The target was the small subunit of assimilatory nitrite reductase [NAD(P)H] from Paenibacillaceae, or possibly one domain of it: MLHPVAEQLVCFYEIGNIDDFPKKVGRVVCVEETEVALFRLDDDQFYAVANRNPHPRGGTLVDGIVSDLFLYDPLYDWKISLVDGTVQAPDRGQVEVYPVVVEGKTVKLGLPACDNFLS

The starting binder was a 113-residue nanobody: EVQLVESGGGVVQPGGSLRLSCVASRINIEYSFMAWYRQTPGNQRDWLATIQVLDNTVYADSVKGRFTVSRDNAKNTVYLQMNSLRPEDTALYYCRDIVRQYWGQGTLVTVSS

Folding the sequences together gives this model.
Amino acid sequence: MLHPVAEQLVCFYEIGNIDDFPKKVGRVVCVEETEVALFRLDDDQFYAVANRNPHPRGGTLVDGIVSDLFLYDPLYDWKISLVDGTVQAPDRGQVEVYPVVVEGKTVKLGLPACDNFLS
Amino acid sequence: EVQLVESGGGVVQPGGSLRLSCVASRINIEYSFMAWYRQTPGNQRDWLATIQVLDNTVYADSVKGRFTVSRDNAKNTVYLQMNSLRPEDTALYYCRDIVRQYWGQGTLVTVSS
């Protein structure tokens, strides 16, 4: 049985079929005013980060190059962990990450702070 | 408010094993990425292992094969099983909800003879 306060729940939104997402090519996904850069790595492995470059000059992340579990941003060559959104030394920063679940062929994106307990 | 509380740290001899626990309150860990990190004095926190939704796990190369992350959703608890411990594993170990960016207070692991 679950014990959470509902404002801390994660809600999953269906965003497409696994076949809609080419491997190692970023895709922009927008759900509930949240713009996400989605990356499909190995077969069922997806990673999602906010599509906002943590660099002070800004920009997006979706056009970055993926190698192993890292995203190299398209503008400043910052190395960002897809697992936890941290910018790797010697640089510093953080980007939000979002859970992705694949059930069958359906890809779902999780967003925190959904209002599930009111329904 | 959200709380993550680690426990199970202590002193262990090289080659030994230890299991850490992280009990979460006011969030449901089943639908998040829960992770373990460690930190030595003067250094940044190092990512070790993550357990994702549907129990997919990912490990840093430095601990792969020795550490295992798992969880018990009924107890809202994440575990880190640490085997074949080395003096270099001595650190303060933190639990983190990556999605919501909450950290625990840490539990100290000391590996020494």
């Amino acid at each position: 049985m679950l014990h959470p306060v509902a404002e801390q729940l994660v809600c999953f939104y269906e965003i497409g079929n696994i076949d809609d997402f080419p491997k190692k090519v970023g895709r922009v996904v927008c759900v509930e005013e949240t713009e996400v850069a989605l990356f499909r790595l190995d077969d069922d492995q997806f990673y999602a980060v906010a599509n906002r470059n943590p660099h002070p000059r800004g920009g997006t992340l979706v056009d970055g190059i993926v190698s192993d579990l890292f995203l190299y941003d398209p503008l400043y060559d910052w190395k960002i962990s897809l697992v936890d959104g941290t910018v790797q030394a010697p640089d510093r920063g953080q980007v939000e990450v979002y859970p992705v679940v694949v059930e069958g062929k359906t890809v779902k994106l999780g967003l925190p702070a959904c209002d599930n307990f009111l329904s | 408010e959200v709380q993550l509380v680690e426990s199970g740290g202590g002193v262990v001899q090289p080659g030994g094993s230890l299991r850490l626990s992280c009990v979460a309150s006011r969030i449901n860990i089943e639908y998040s990425f829960m992770a373990w990190y460690r930190q030595t004095p003067g250094n940044q926190r190092d990512w070790l292992a993550t357990i994702q939704v549907l129990d997919n796990t990912v490990y840093a190369d430095s601990v792969k094969g020795r550490f295992t992350v798992s969880r018990d959703n009924a107890k809202n608890t994440v575990y880190l099983q640490m085997n074949s411990l080395r003096p270099e594993d001595t650190a303060l170990y933190y639990c983190r909800d990556i999605v919501r960016q909450y950290w625990g207070q840490g539990t100290l692991v000391t590996v020494s003879s």

The site consisted of target strands and neighbouring loops. Binder Y31, F33, V53, L54 and V99 covered a hydrophobic patch formed by target F12, P99 and V101. Binder W47 and T50 rested on target V83, while target D84 received a hydrogen bond from binder Y37 and a salt bridge from binder R96.

All structures and rankings here came from computation, and no affinity was measured. Numbering runs sequentially along each chain, with no antibody scheme. Each candidate carried mutations to the current lead, initially the starting nanobody, and was compared with that lead.

The first candidate was N28S+V58K. Binder N28 in CDR1 had no stable contact, and V58 in CDR2 grazed target Y47, L69 and V83. The pair ranked far worse, and no reliable binding pose emerged. A charged lysine may have suited those largely hydrophobic neighbours poorly, although neither mutation was tested alone.

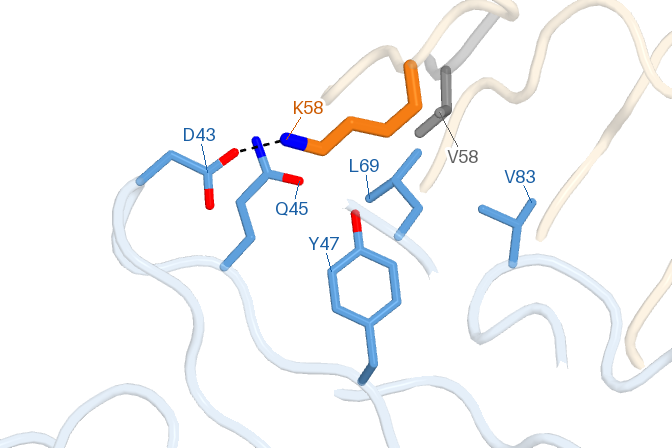
V58K is shown near target Y47, L69 and V83, with the old side chain gray, the new one orange and target residues blue. The close-ups each come from a single predicted structure, whose polar contacts are dashed; only those that persist from model to model count as bonds in the text.

F33M+R96E replaced the CDR1 ring lying on target P99 and the CDR3 arginine paired with target D84. It was predicted to be deleterious. Binder M33 still packed against target Y98 and P99, but E96 found no lasting partner. The likelier cause was the charge reversal, which removed a salt bridge and placed an acid near another acid.

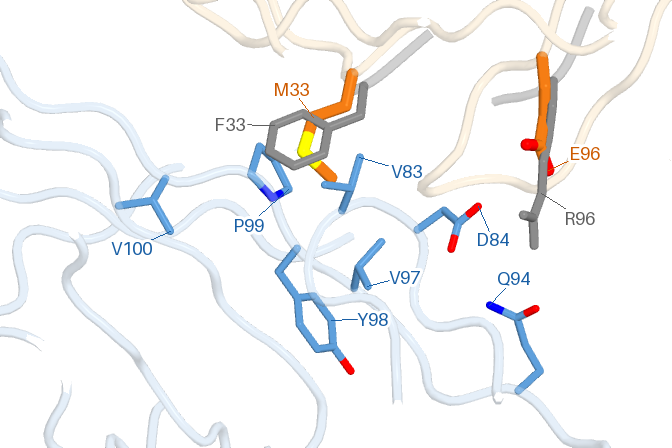
F33M+R96E is shown with target D84, Y98 and P99.

R96N changed only the arginine that bridged to target D84. This candidate ranked worse. The shorter, uncharged asparagine made no steady contact, suggesting that avoiding repulsion was not enough and that arginine's reach and positive charge were useful in themselves.

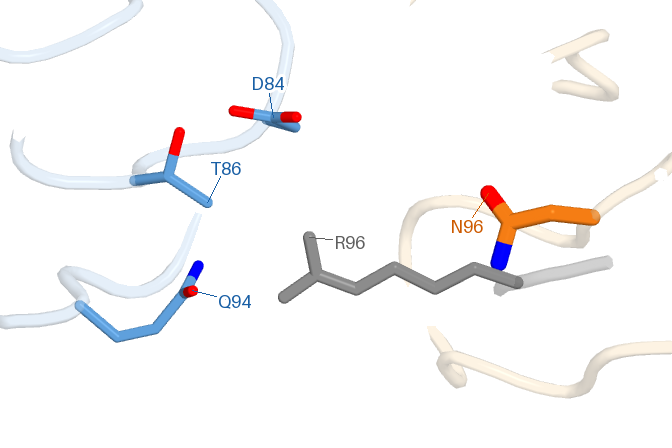
R96N is shown beside target D84, T86 and Q94.

R26Y+R96N combined that mutation with one at CDR1 R26, which brushed target P4, V5 and Q8. It also ranked worse than the current lead. Binder Y26 only skimmed target E7, and N96 again had no partner, so the tyrosine apparently could not make up for the missing salt bridge.

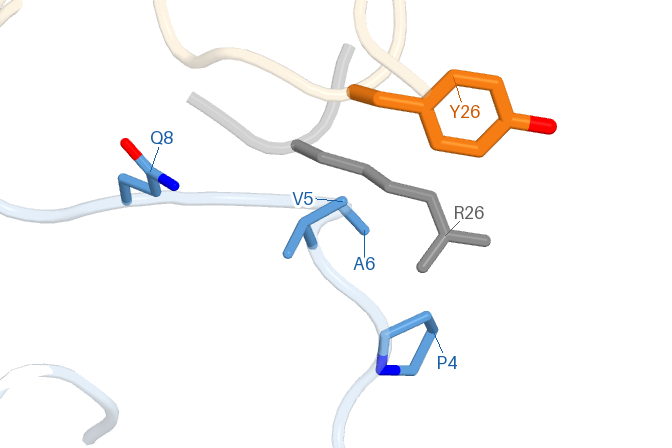
R26Y is shown near target P4, V5, A6 and Q8.

In L54G+Q101K, the original CDR2 leucine lay against target V101 and the CDR3 glutamine against target Q94. The combination was predicted to be deleterious. Binder G54 lost contact, and although K101 formed a salt bridge with target E96, the bridge from binder R96 to target D84 disappeared. The new ion pair probably did not repay these losses.

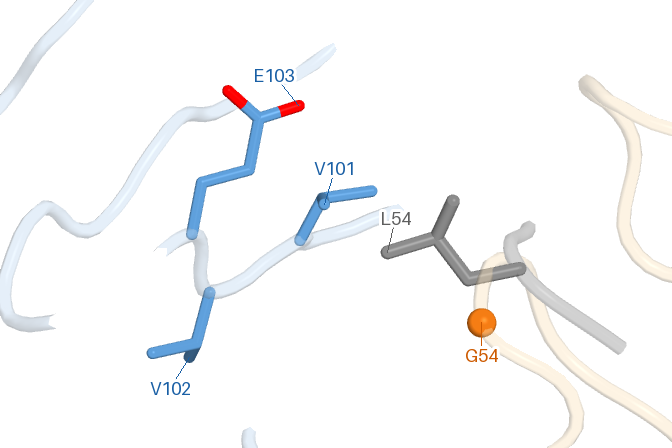
L54G is shown with target V101, V102 and E103.

I27V+R100Q altered two peripheral residues: I27 in CDR1 lightly touched target Q8, and R100 in CDR3 grazed target Q8, L9 and V10. The prediction was neutral. Binder V27 had no steady contact and Q100 just reached target Q8, consistent with neither position contributing much in this lead.

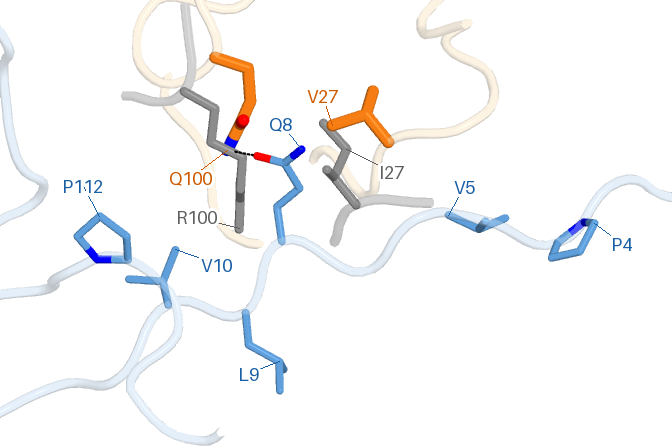
I27V+R100Q is shown near target Q8, L9 and V10.

Q52R lengthened a CDR2 side chain that only just reached target Q45 and Y47. It ranked better and became the current lead. The arginine packed against target Y47 and hydrogen-bonded to both that residue and the backbone of target F46, while binder N56 settled onto target Q45. Arginine offers a long stem for packing and a tip rich in hydrogen-bond donors, which likely suited this strand.

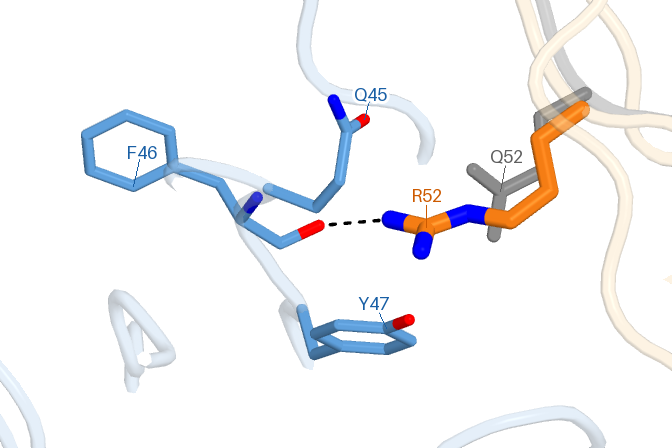
Q52R is shown against target Q45, F46 and Y47.

Next came V58G+Y102D. Binder V58 now rested on target L69 and V83, whereas Y102 in CDR3 had no persistent contact. The candidate ranked far worse and could not be placed reliably on the target. Glycine may have removed packing and loosened the binder's backbone, but the added aspartate could also have been responsible.

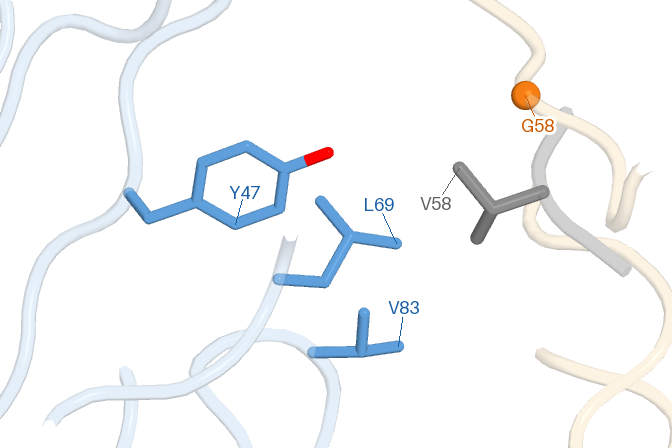
V58G is shown with target Y47, L69 and V83.

L54F+R96L changed a leucine that now only brushed target V102, along with the arginine paired with target D84. It was predicted to be strongly deleterious, with no dependable pose. Leucine could not supply the salt bridge, in keeping with the earlier losses at binder position 96; any additional cost of the phenylalanine remained unresolved.

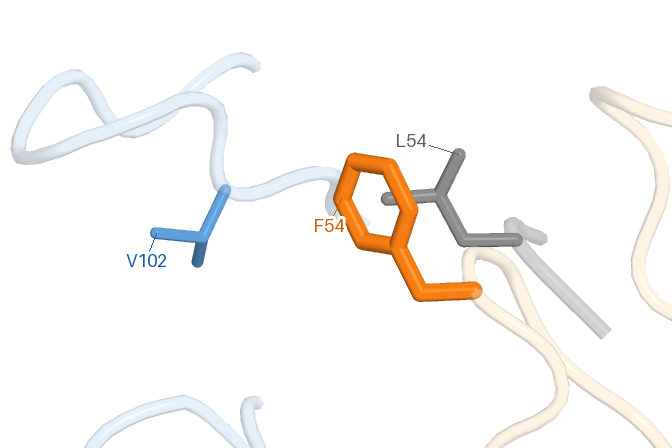
L54F is shown beside target V102.

R52Y put an aromatic ring in place of the arginine that engaged target Y47 and the F46 backbone. This single mutation ranked far worse and left the binding pose uncertain. Tyrosine is large but comparatively rigid, and presumably could not reproduce arginine's hydrogen-bond geometry.

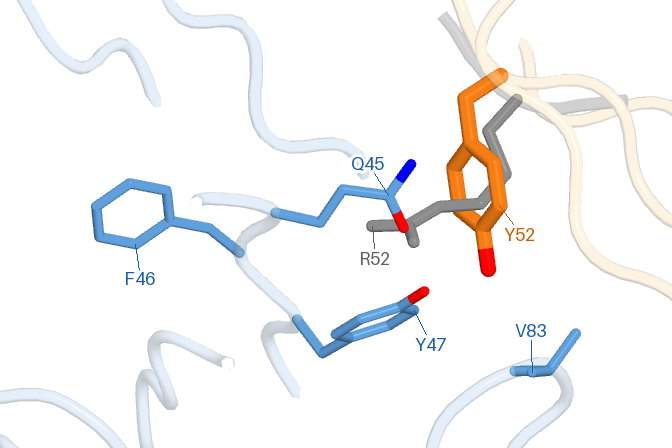
R52Y is shown with target Q45, F46, Y47 and V83.

I27T+L54Q made two hydrophobic residues polar. Binder I27 had been grazing target E7, and L54 target V102. The candidate ranked far better, and both mutations were carried forward. Binder Q54 packed on target V101 and hydrogen-bonded to the V102 backbone, while T27 made no steady contact. Elsewhere, binder V53 gained packing on target P99, and binder R52 lost its hydrogen bond to target Y47. Glutamine was the more plausible contributor, since its stem could cover a valine while its amide met the backbone, but its effect was not isolated.

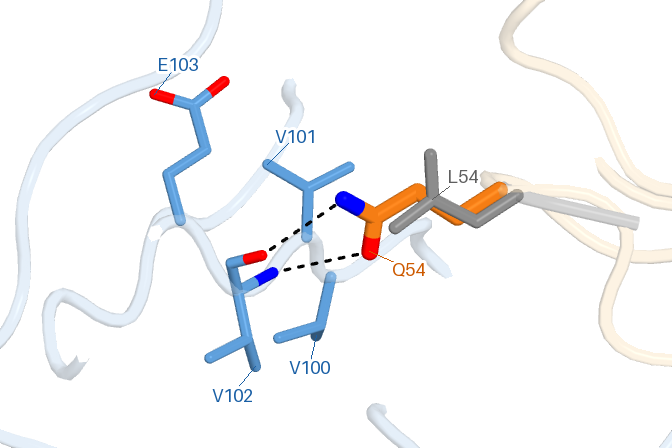
L54Q is shown along target V100, V101, V102 and E103.

Y31M exchanged the CDR1 tyrosine lying on target V10 and F12. It was predicted to be neutral and was not kept. Methionine retained the packing on target F12, suggesting that this contact did not require an aromatic partner.

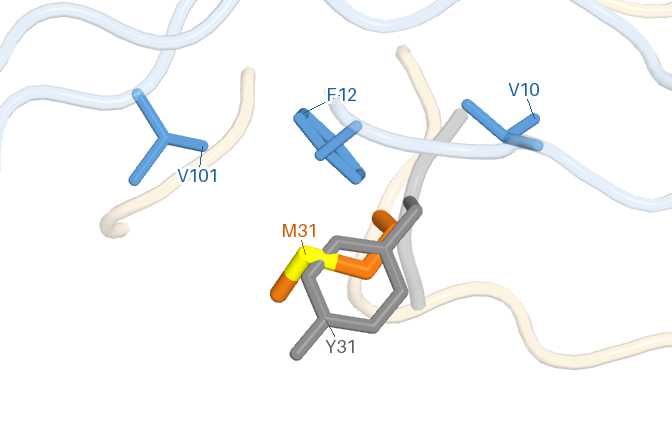
Y31M is shown with target V10, F12 and V101.

R26Y+Q54G replaced an arginine skimming target P4, A6 and E7, and the glutamine engaging target V101 and V102. The pair ranked far worse. Binder Y26 only brushed target E7 and Q8, G54 lost contact, and V53 came off target P99. Binder R52 regained its bond to target Y47 and binder I98 gained packing on target V97, but the loss of the glutamine's interactions probably outweighed both.

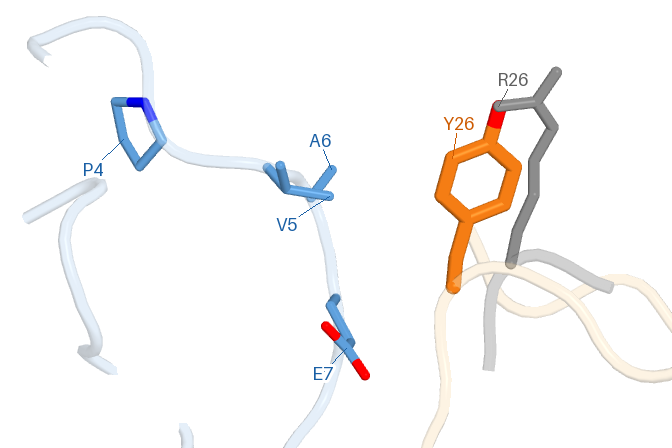
R26Y is shown near target P4, V5, A6 and E7.

F33N+V58A shrank two side chains, the first packed on target V97, Y98 and P99 and the second on target L69 and V83. It ranked about the same, leaving the lead unchanged. Both new residues made only glancing contacts, but binder Y37 gained packing on target D84, and binder I98 on target V83 and V97. Closer fit nearby may have offset what was removed.

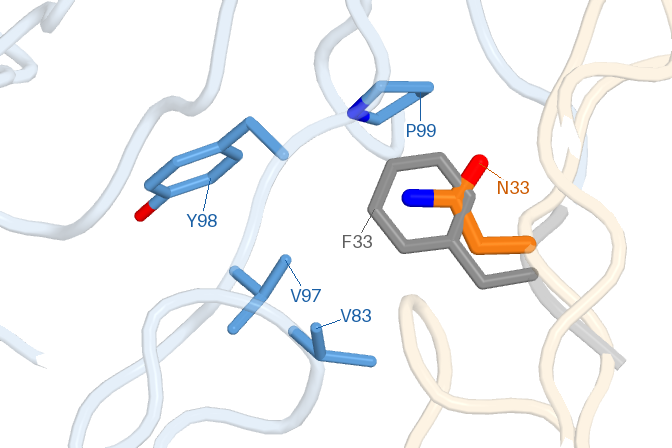
F33N is shown with target V83, V97, Y98 and P99.

T50F+R100Q changed the CDR2 threonine resting on target V83 and an arginine that by now hydrogen-bonded to the backbone of target Q8. The prediction was strongly deleterious. Binder F50 still met target V83, Q100 merely grazed target L9, and V53 lost its packing on target P99. Because R100Q had been part of a neutral pair, crowding by phenylalanine was plausible, though this time the arginine also had a hydrogen bond to lose.

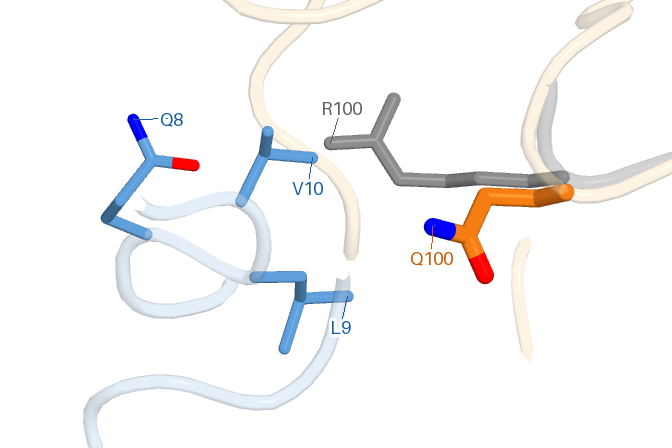
R100Q is shown beside target Q8, L9 and V10.

N28I+F33N lay wholly within CDR1, where N28 had no stable contact and F33 covered target V97, Y98 and P99. It was predicted to be beneficial and became the current lead. Binder I28 remained out of steady contact, and N33 only brushed target V97 and P99. The gains lay elsewhere: binder Y37 packed on target D84, and binder R52 hydrogen-bonded to target Q45 and Y47. The mutated residues' own contacts did not explain the result, which may have reflected a subtle reseating of the loops.

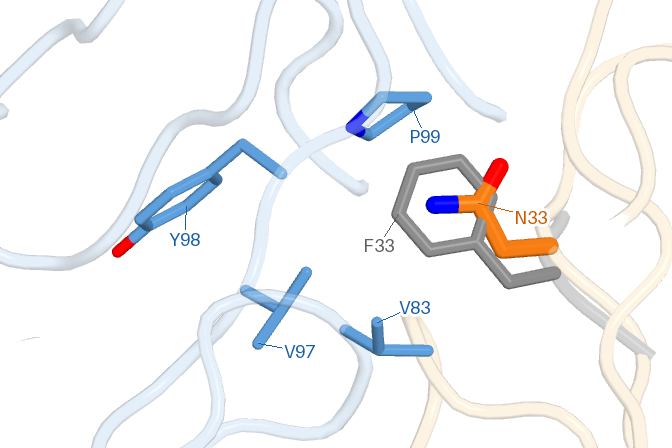
F33N is shown near target V83, V97, Y98 and P99.

V53L+I98Y enlarged the CDR2 valine on target P99 and V101 and the CDR3 isoleucine on target D84 and V97. It ranked far worse, and the binder shifted position. Binder L53 lost contact, while Y98 packed on target V31 and hydrogen-bonded to the backbone of target E32. Binder V58, R96 and R100 lost their respective interactions with target V83, D84 and Q8. One or both larger side chains probably did not fit the original interface.

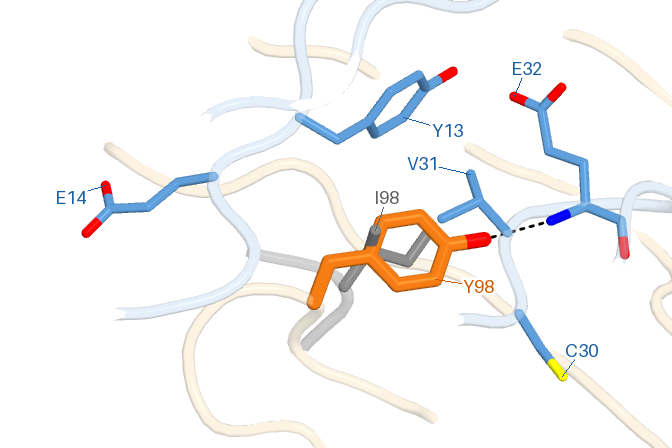
I98Y is shown near target C30, V31 and E32, with the old binder laid onto the new pose.

Y31E+R100L replaced the tyrosine on target F12 and the arginine that packed on target Q8 and bonded to its backbone. The pair was predicted to be neutral and was not adopted. Binder E31 still lay against target F12, and L100 packed on target L9, V10 and P112. Hydrophobic contact may have compensated for the lost hydrogen bond.

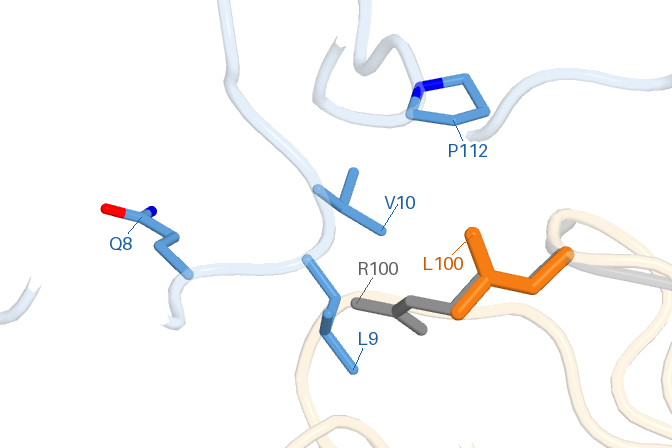
R100L is shown with target Q8, L9, V10 and P112.

The best design overall carried I27T+N28I+F33N+Q52R+L54Q and ranked far better than the start, with a confidently modelled interface. Its sequence was: EVQLVESGGGVVQPGGSLRLSCVASRTIIEYSNMAWYRQTPGNQRDWLATIRVQDNTVYADSVKGRFTVSRDNAKNTVYLQMNSLRPEDTALYYCRDIVRQYWGQGTLVTVSS

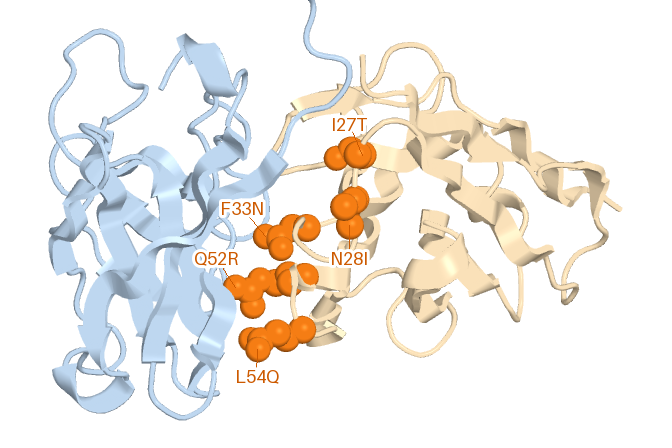
The final complex is shown with the target pale blue, the binder pale orange and side chains that differ from the start as orange spheres.

Against this target, the predictions favored long polar side chains at three binder positions: R96 for a salt bridge to target D84, R52 for hydrogen bonds along target Q45 to Y47, and Q54 for target V101 and the V102 backbone. Single mutations supported both arginines, whereas the case for glutamine rested on pairs. Around them, the favored designs kept binder Y37 on target D84, binder W47, T50 and V58 on target V83, and binder V53, I98 and V99 on the hydrophobic stretch from target V97 to V101.

Binder position 31 accepted varied side chains that still reached target F12, and position 33 did not need a ring. The predictions argued against replacing either R52 or R96 with the residues tried. On the less direct evidence of paired mutations, they also disfavored glycine at binder position 54, glycine or lysine at 58, and extra bulk at 50, 53 or 98.